# Design review: a minibinder against elongation factor P

The starting design is a helical minibinder of 93 residues that sits across strands and loops of elongation factor P from Novosphingobium.

Target sequence: MIVSSLALALSFPANAVPGGEIGTLEKGRYVCELPGDATGPAGRHVAEADFTVISASSYRTGGRIGSYLLTGEFVIMTSGPHRGQRFHRISLGFLRGVEADGSDGKLRCILATRNNS

Starting binder: SEEEDEEAALRAQANSPLIRLARKLAKLPDSPEVKAQFETFIAAIDAQLAYARELGESPDSDPEDFRQNLLELSANKRLVQMNFRLYEERNAQ

A model of the two together, with the target as the first chain:
């Protein structure tokens, strides 16, 4: 007797529409930098781009609060001092700034200090 | 005036990345997934508004920062809701 395996995988993604599922960034301080050059420091700190994720939807910079959405692997700063900035989450605690054309830029923001949880 | 500030916030957010995404959603064919995405965005903004109001009650809160944050979040909600209505109207029979 031959048993037929019916392994039909539904290739339907969990979120097939733009934006994707809402996620959360790892809480803590993100320190932002631009690449250095071959003859100078490895990177140049861009202190004004720094921010701290303080909750599932909020960040703080310079004592002021804003909101963010993480949709799929993309972060949108939705209010506050960095509103309109986007990031591509490359990995846990590593974000690349996104240019106006939607491509990854040179700015990188790296989780330097986790809020102790 | 309050009306001028609200209009300025709407103009500032109208071409923001969130609202560009909402416009892309509004052009898609009718599906429960698109409706759910709009509802998810609206719920997320409502949570942001609720948290922002909670923070604004702190004695450490800067009143102008608090007011500006609410204006920006409220503008986001109105613009997402507007695109949701356009989506629904386009797909109604």
């Amino acid at each position: 007797m031959i048993v037929s395996s019916l392994a039909l995988a539904l290739s339907f993604p969990a979120n097939a529409v733009p934006g994707g599922e809402i996620g959360t960034l790892e809480k803590g301080r993100y320190v932002c930098e631009l690449p250095g050059d071959a003859t100078g420091p490895a990177g140049r700190h861009v202190a004004e781009a720094d921010f701290t994720v303080i909750s599932a939807s909020s960040y703080r910079t310079g004592g002021r609060i804003g909101s963010y959405l993480l949709t799929g692997e993309f972060v949108i700063m939705t209010s506050g001092p960095h509103r309109g900035q986007r990031f591509h989450r490359i990995s846990l605690g590593f974000l690349r700034g996104v240019e106006a054309d939607g491509s990854d830029g040179k700015l990188r923001c790296i989780l330097a200090t986790r809020n102790n949880s | 005036s309050e009306e001028e500030d609200e209009e300025a916030a709407l103009r500032a957010q109208a071409n923001s990345p969130l609202i560009r995404l909402a416009r892309k959603l509004a052009k898609l064919p009718d599906s429960p997934e698109v409706k759910a995405q709009f509802e998810t965005f609206i719920a997320a903004i409502d949570a942001q508004l609720a948290y922002a109001r909670e923070l604004g009650e702190s004695p450490d809160s800067d009143p102008e920062d608090f007011r500006q944050n609410l204006l920006e979040l409220s503008a986001n909600k109105r613009l997402v809701q507007m695109n949701f209505r356009l989506y629904e109207e386009r797909n109604a029979q």

Binder helix 2 lies against target P18 and I76, helix 3 runs from target V17 and I22 to the strand carrying S67 and Y68, and helix 4 meets target R64 and the T78–R83 stretch. All structures and binding outcomes here are computed predictions, not measurements.

## 1. L18I and L21E

Binder L18 grazes target L69, I76 and T78, while binder L21 rests on target P18. Together the edits bring a large decrease in predicted binding. No reliable complex emerges. A charge beside proline may be costly, but the two effects cannot be separated.

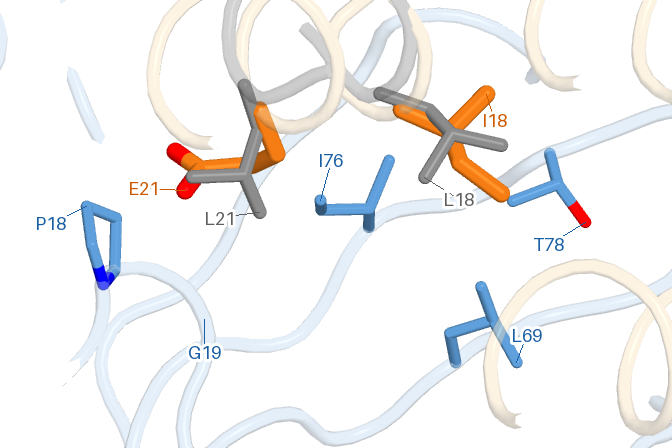
L18I and L21E overlaid on the earlier pose near target P18, L69 and I76, with old side chains gray, new ones orange and target residues blue. Only one of the repeated predictions is pictured each time, with dashes for its possible hydrogen bonds; some don't hold up in repeat predictions, and the text doesn't count them.

## 2. A52M

Binder A52, in helix 3, has no consistent target contact. The methionine variant is predicted to associate far less readily than the starting design. Its placement is uncertain, so contacts cannot explain the loss.

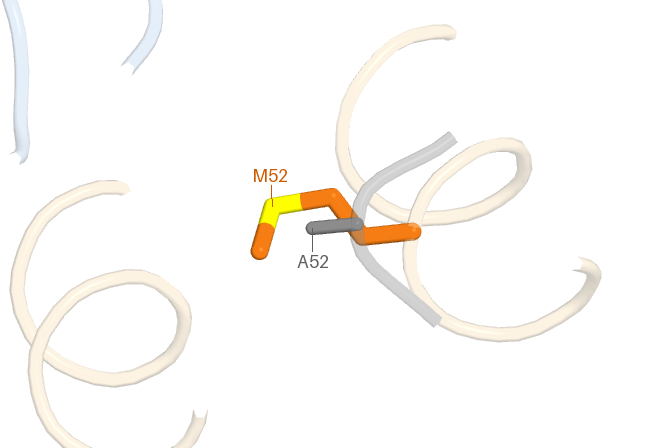
A52M overlaid on the earlier pose, with no target residue close enough to draw.

## 3. Q48W

Binder Q48, in helix 3, touches target S67 and hydrogen-bonds to the backbone of target Y68. With tryptophan here, predicted affinity falls sharply. No clear binding mode remains, perhaps because the bulky ring cannot reproduce glutamine's bond.

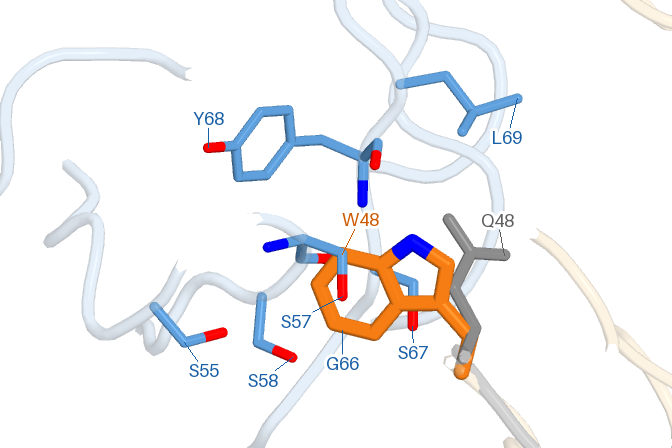
Q48W overlaid on the earlier pose near target S67 and Y68.

## 4. L73F

Binder L73, in helix 4, leans on target S79. With phenylalanine in place, the binder is expected to fall far short of the starting design. It finds no dependable position, and the rigid ring may fit poorly here.

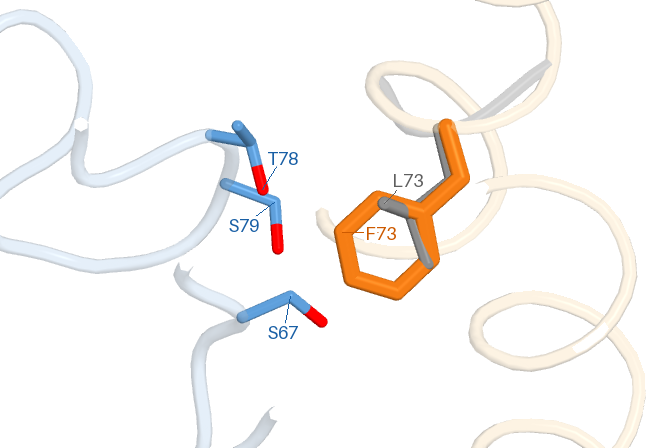
L73F overlaid on the earlier pose near target S67, T78 and S79.

## 5. L21R

Arginine replaces the helix 2 leucine that covers target P18. The variant is dropped, with far worse predicted binding. Its docking is unresolved, but proline's nonpolar ring plausibly prefers a hydrophobic neighbor to a charged one.

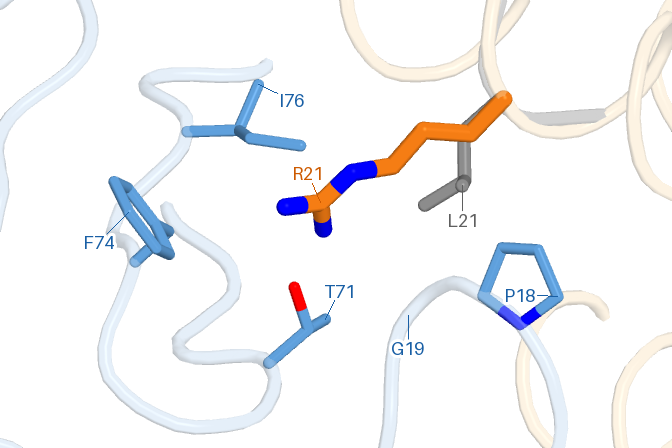
L21R overlaid on the earlier pose near target P18, F74 and I76.

## 6. Q48A

Alanine removes the binder amide that reaches target S67 and the Y68 backbone. Predicted binding shows a large decrease, and no trustworthy complex forms. Since both larger and smaller residues fare badly, glutamine's hydrogen bond probably matters.

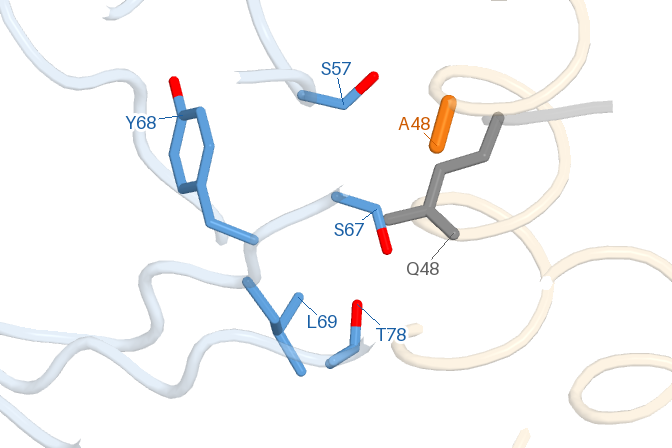
Q48A near target S67, Y68 and T78.

## 7. D65Y

Binder D65, in helix 4, lies against target R64. The tyrosine variant is modelled as associating far less readily than the starting design. Its contacts are uncertain, though losing a negative charge beside arginine is a likely cost.

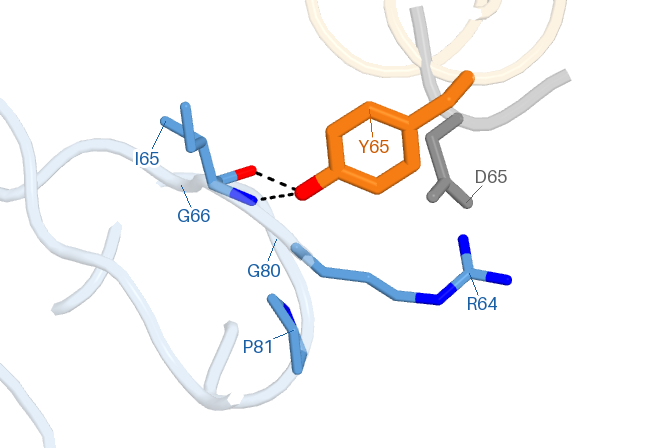
D65Y near target R64, I65 and G66.

## 8. L28Y

Binder L28, in the loop after helix 2, just brushes target P18. When tyrosine goes in, computed affinity falls steeply. The variant cannot be placed reliably, and leucine's faint contact does not explain why.

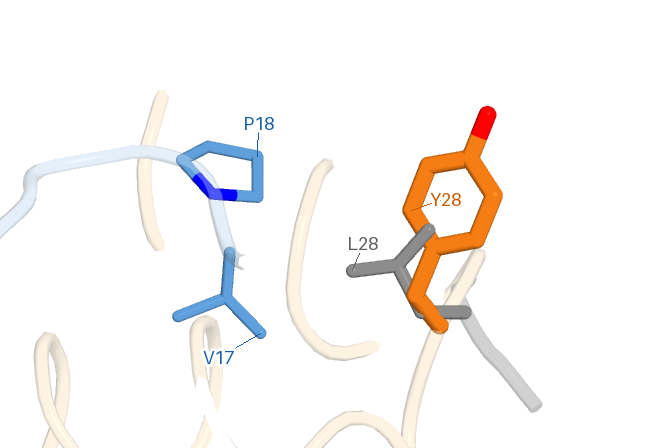
L28Y overlaid on the earlier pose near target V17 and P18.

## 9. T40A

Binder T40, in helix 3, presses on target I22. With alanine in place, the binder is predicted to outbind the starting design by a wide margin, and T40A is carried forward.

A40 only skims I22. Binder K24 now meets target P18 and binder Q37 hydrogen-bonds to that proline's backbone, while binder F41 loses target T71. Removing a branched, polar side chain may let the helices settle closer to the target loop, and alanine also favors helix formation.

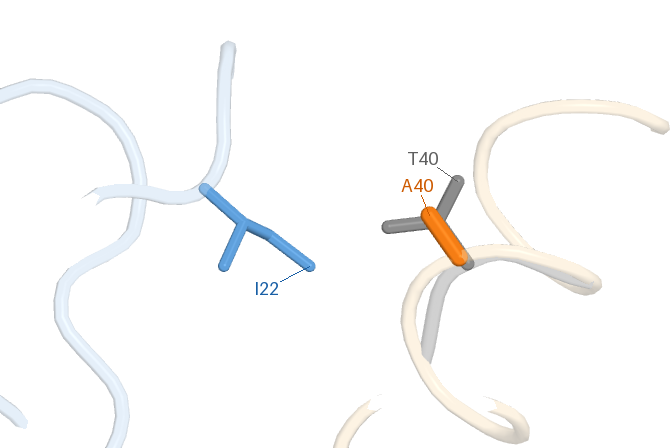
T40A beside target I22.

## 10. A52M and L73I

Binder A52 lacks a steady partner, and binder L73 touches target S79. The double variant is a keeper, predicted to bind better than the best design so far, so both edits join T40A.

M52 lies on target I65 and G66, and I73 reaches target S67 as well as S79. Binder N69 gains hydrogen bonds to the backbones of target I65 and G80. Fuller packing along this strand probably helps, but neither edit can take sole credit. A52M alone fared badly in trial 2, so its effect seems to depend on the surrounding sequence.

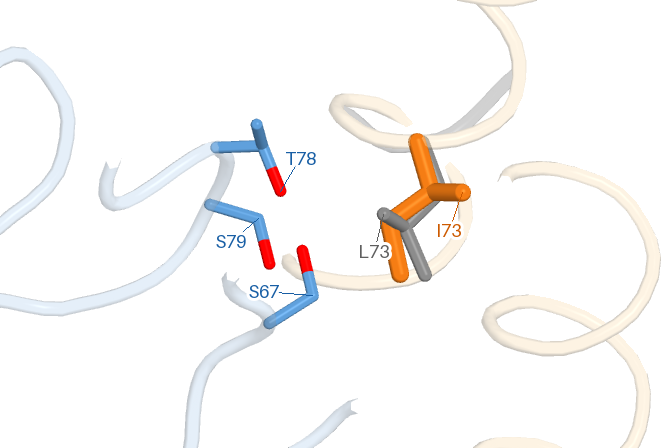
L73I near target S67, T78 and S79.

## 11. P17M

Binder P17, in helix 2, nestles against target I76, G84 and R86. The predicted change in binding is a large decrease.

M17 keeps only R86, and binder Q13 and Q37 lose their bonds to the backbones of target T78 and P18. New contacts with target F12, T71 and R83 do not compensate, nor does separating binder R20 from the like-charged target R86. Proline's compact ring may set how the helix seats.

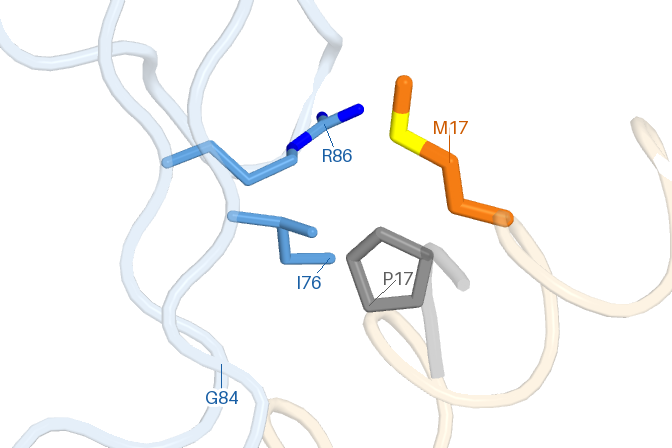
P17M near target I76, G84 and R86.

## 12. L25P

Binder L25, in helix 2, helps cover target P18. The proline variant is expected to associate far less readily than the best design so far. No convincing arrangement appears. Proline lacks a backbone amide hydrogen and probably disrupts the helix here.

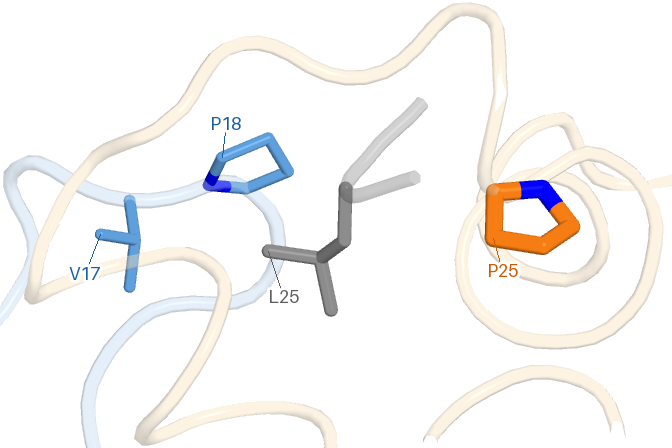
L25P overlaid on the earlier pose near target V17 and P18.

## 13. V34H

Binder V34, in helix 3, lightly touches target V17. When histidine replaces it, predicted affinity roughly holds, and valine stays. H34 makes fuller contact with V17, but a polar ring may gain little from a nonpolar partner.

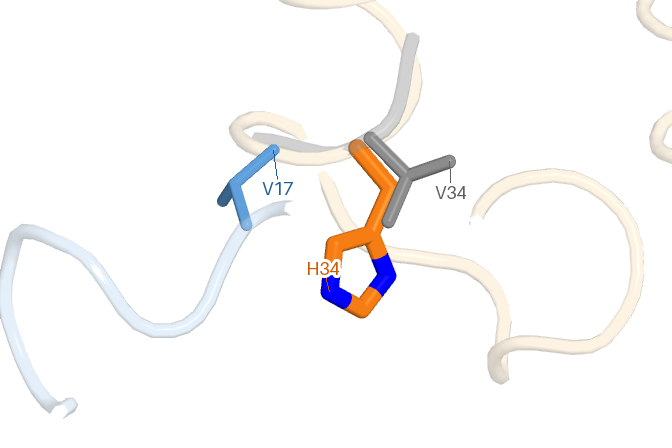
V34H beside target V17.

## 14. Y51S

Binder Y51, in helix 3, lies over target S55 and S58. With serine in place, the binder is predicted to outbind the best design so far, and Y51S is carried forward.

S51 hardly reaches target S55, S57 and S58. Binder L18, V34 and Q37 gain packing against target L69, V17 and G19 respectively, although Q37 loses its bond to the target P18 backbone. The tyrosine ring may have been propping the surfaces apart.

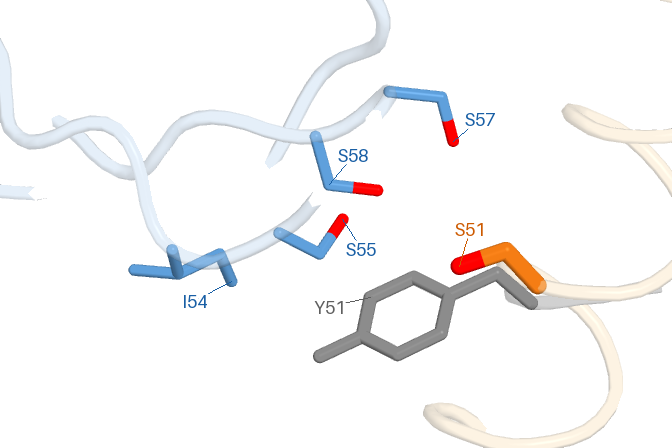
Y51S near target I54, S55, S57 and S58.

## 15. A47L

Binder A47, in helix 3, grazes target S57. The leucine variant brings no clear gain or loss in predicted binding and is set aside. L47 also just grazes S57, suggesting that the added bulk goes unused.

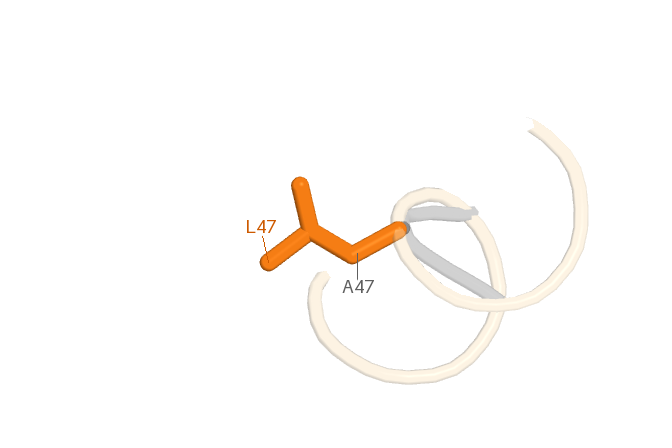
A47L, with no target residue close enough to draw.

## 16. K24R

Binder K24, in helix 2, rests against target P18. Predicted binding shows essentially no change, so lysine stays. R24 keeps the contact, probably because either residue's nonpolar stem can supply it.

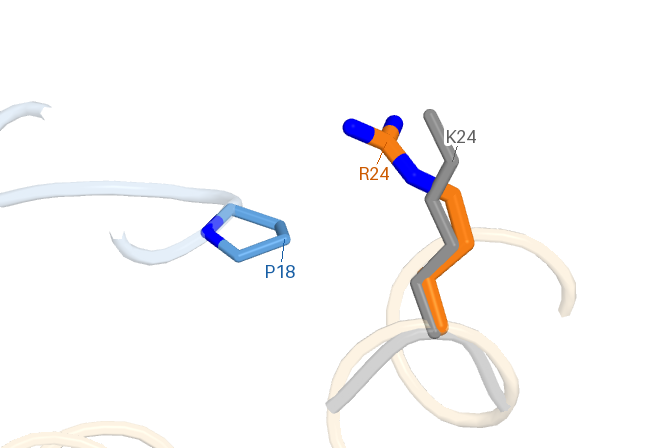
K24R beside target P18.

## 17. Q48T

Binder Q48 now hydrogen-bonds to target T78 as well as the Y68 backbone, and still touches S67. The threonine variant is predicted to associate far less readily than the best design so far.

T48 touches target S57 instead. Binder Q13 and D65 lose bonds to the backbones of target T78 and I65, and binder V34 loses target V17. Threonine is polar but seems too short, which suggests that reach matters along with chemistry.

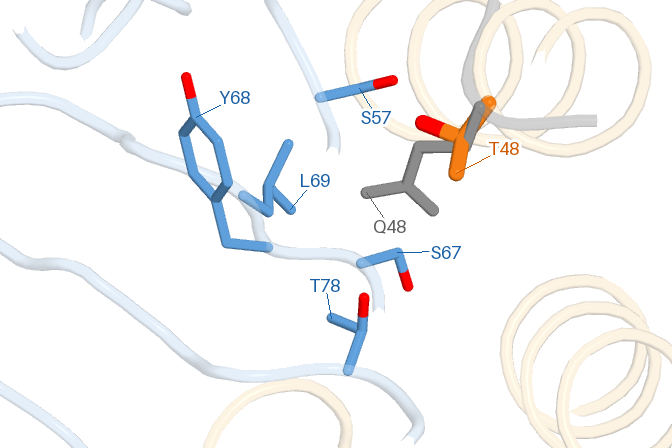
Q48T near target S57, S67, Y68 and T78.

## 18. I73Y

Binder I73 sits against target S67. When tyrosine takes its place, modelled affinity falls sharply, and isoleucine stays. The variant has no well-defined placement. As with phenylalanine, an aromatic ring is probably too bulky here.

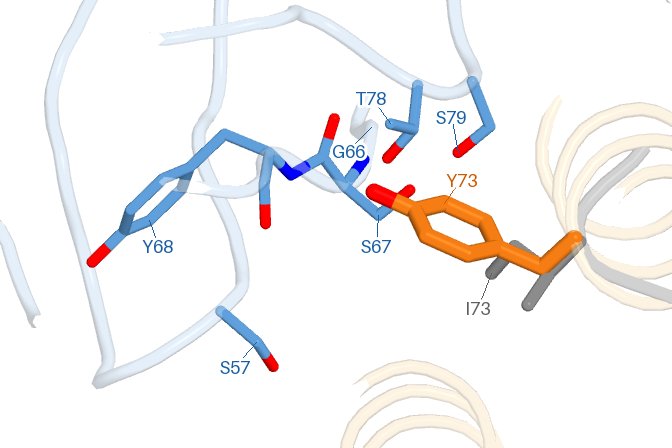
I73Y overlaid on the earlier pose near target S67, T78 and S79.

## The best design and what the target wants

The best design overall comes from trial 14. It carries T40A, Y51S, A52M and L73I, and is predicted to bind far better than the start, with a confidently modelled interface.

Final binder: SEEEDEEAALRAQANSPLIRLARKLAKLPDSPEVKAQFEAFIAAIDAQLASMRELGESPDSDPEDFRQNLLEISANKRLVQMNFRLYEERNAQ

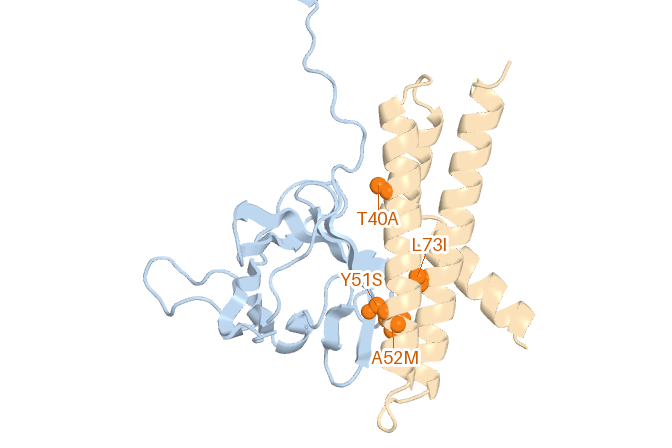
The final complex, with the target pale blue, the binder pale orange and side chains that differ from the start as orange spheres.

The predictions favor a binder that hydrogen-bonds to the target's exposed backbone. The best evidence is for binder Q48, which reaches target Y68 and tolerates none of tryptophan, alanine or threonine. Binder Q13 and N76 bond to target T78, Q37 to target G20, and N69 to target I65 and G80, though these positions are untested. Acidic binder residues D65 and E72 form salt bridges with target R64 and R83.

Around these bonds, the predictions favor close nonpolar packing: binder L21, L25 and L28 around target P18, a compact P17 against target I76, and F41 against target I22, L69 and T71. Binder M52 and I73 suit the target's I65–S67 strand when introduced together after T40A. Small side chains do better at binder positions 40 and 51, even though they touch less themselves, while the larger residues tried at 24, 34 and 47 add no clear benefit.

The predictions disfavor charge at binder position 21, proline at 25, methionine at 17, and aromatic rings at 28, 48, 65 and 73.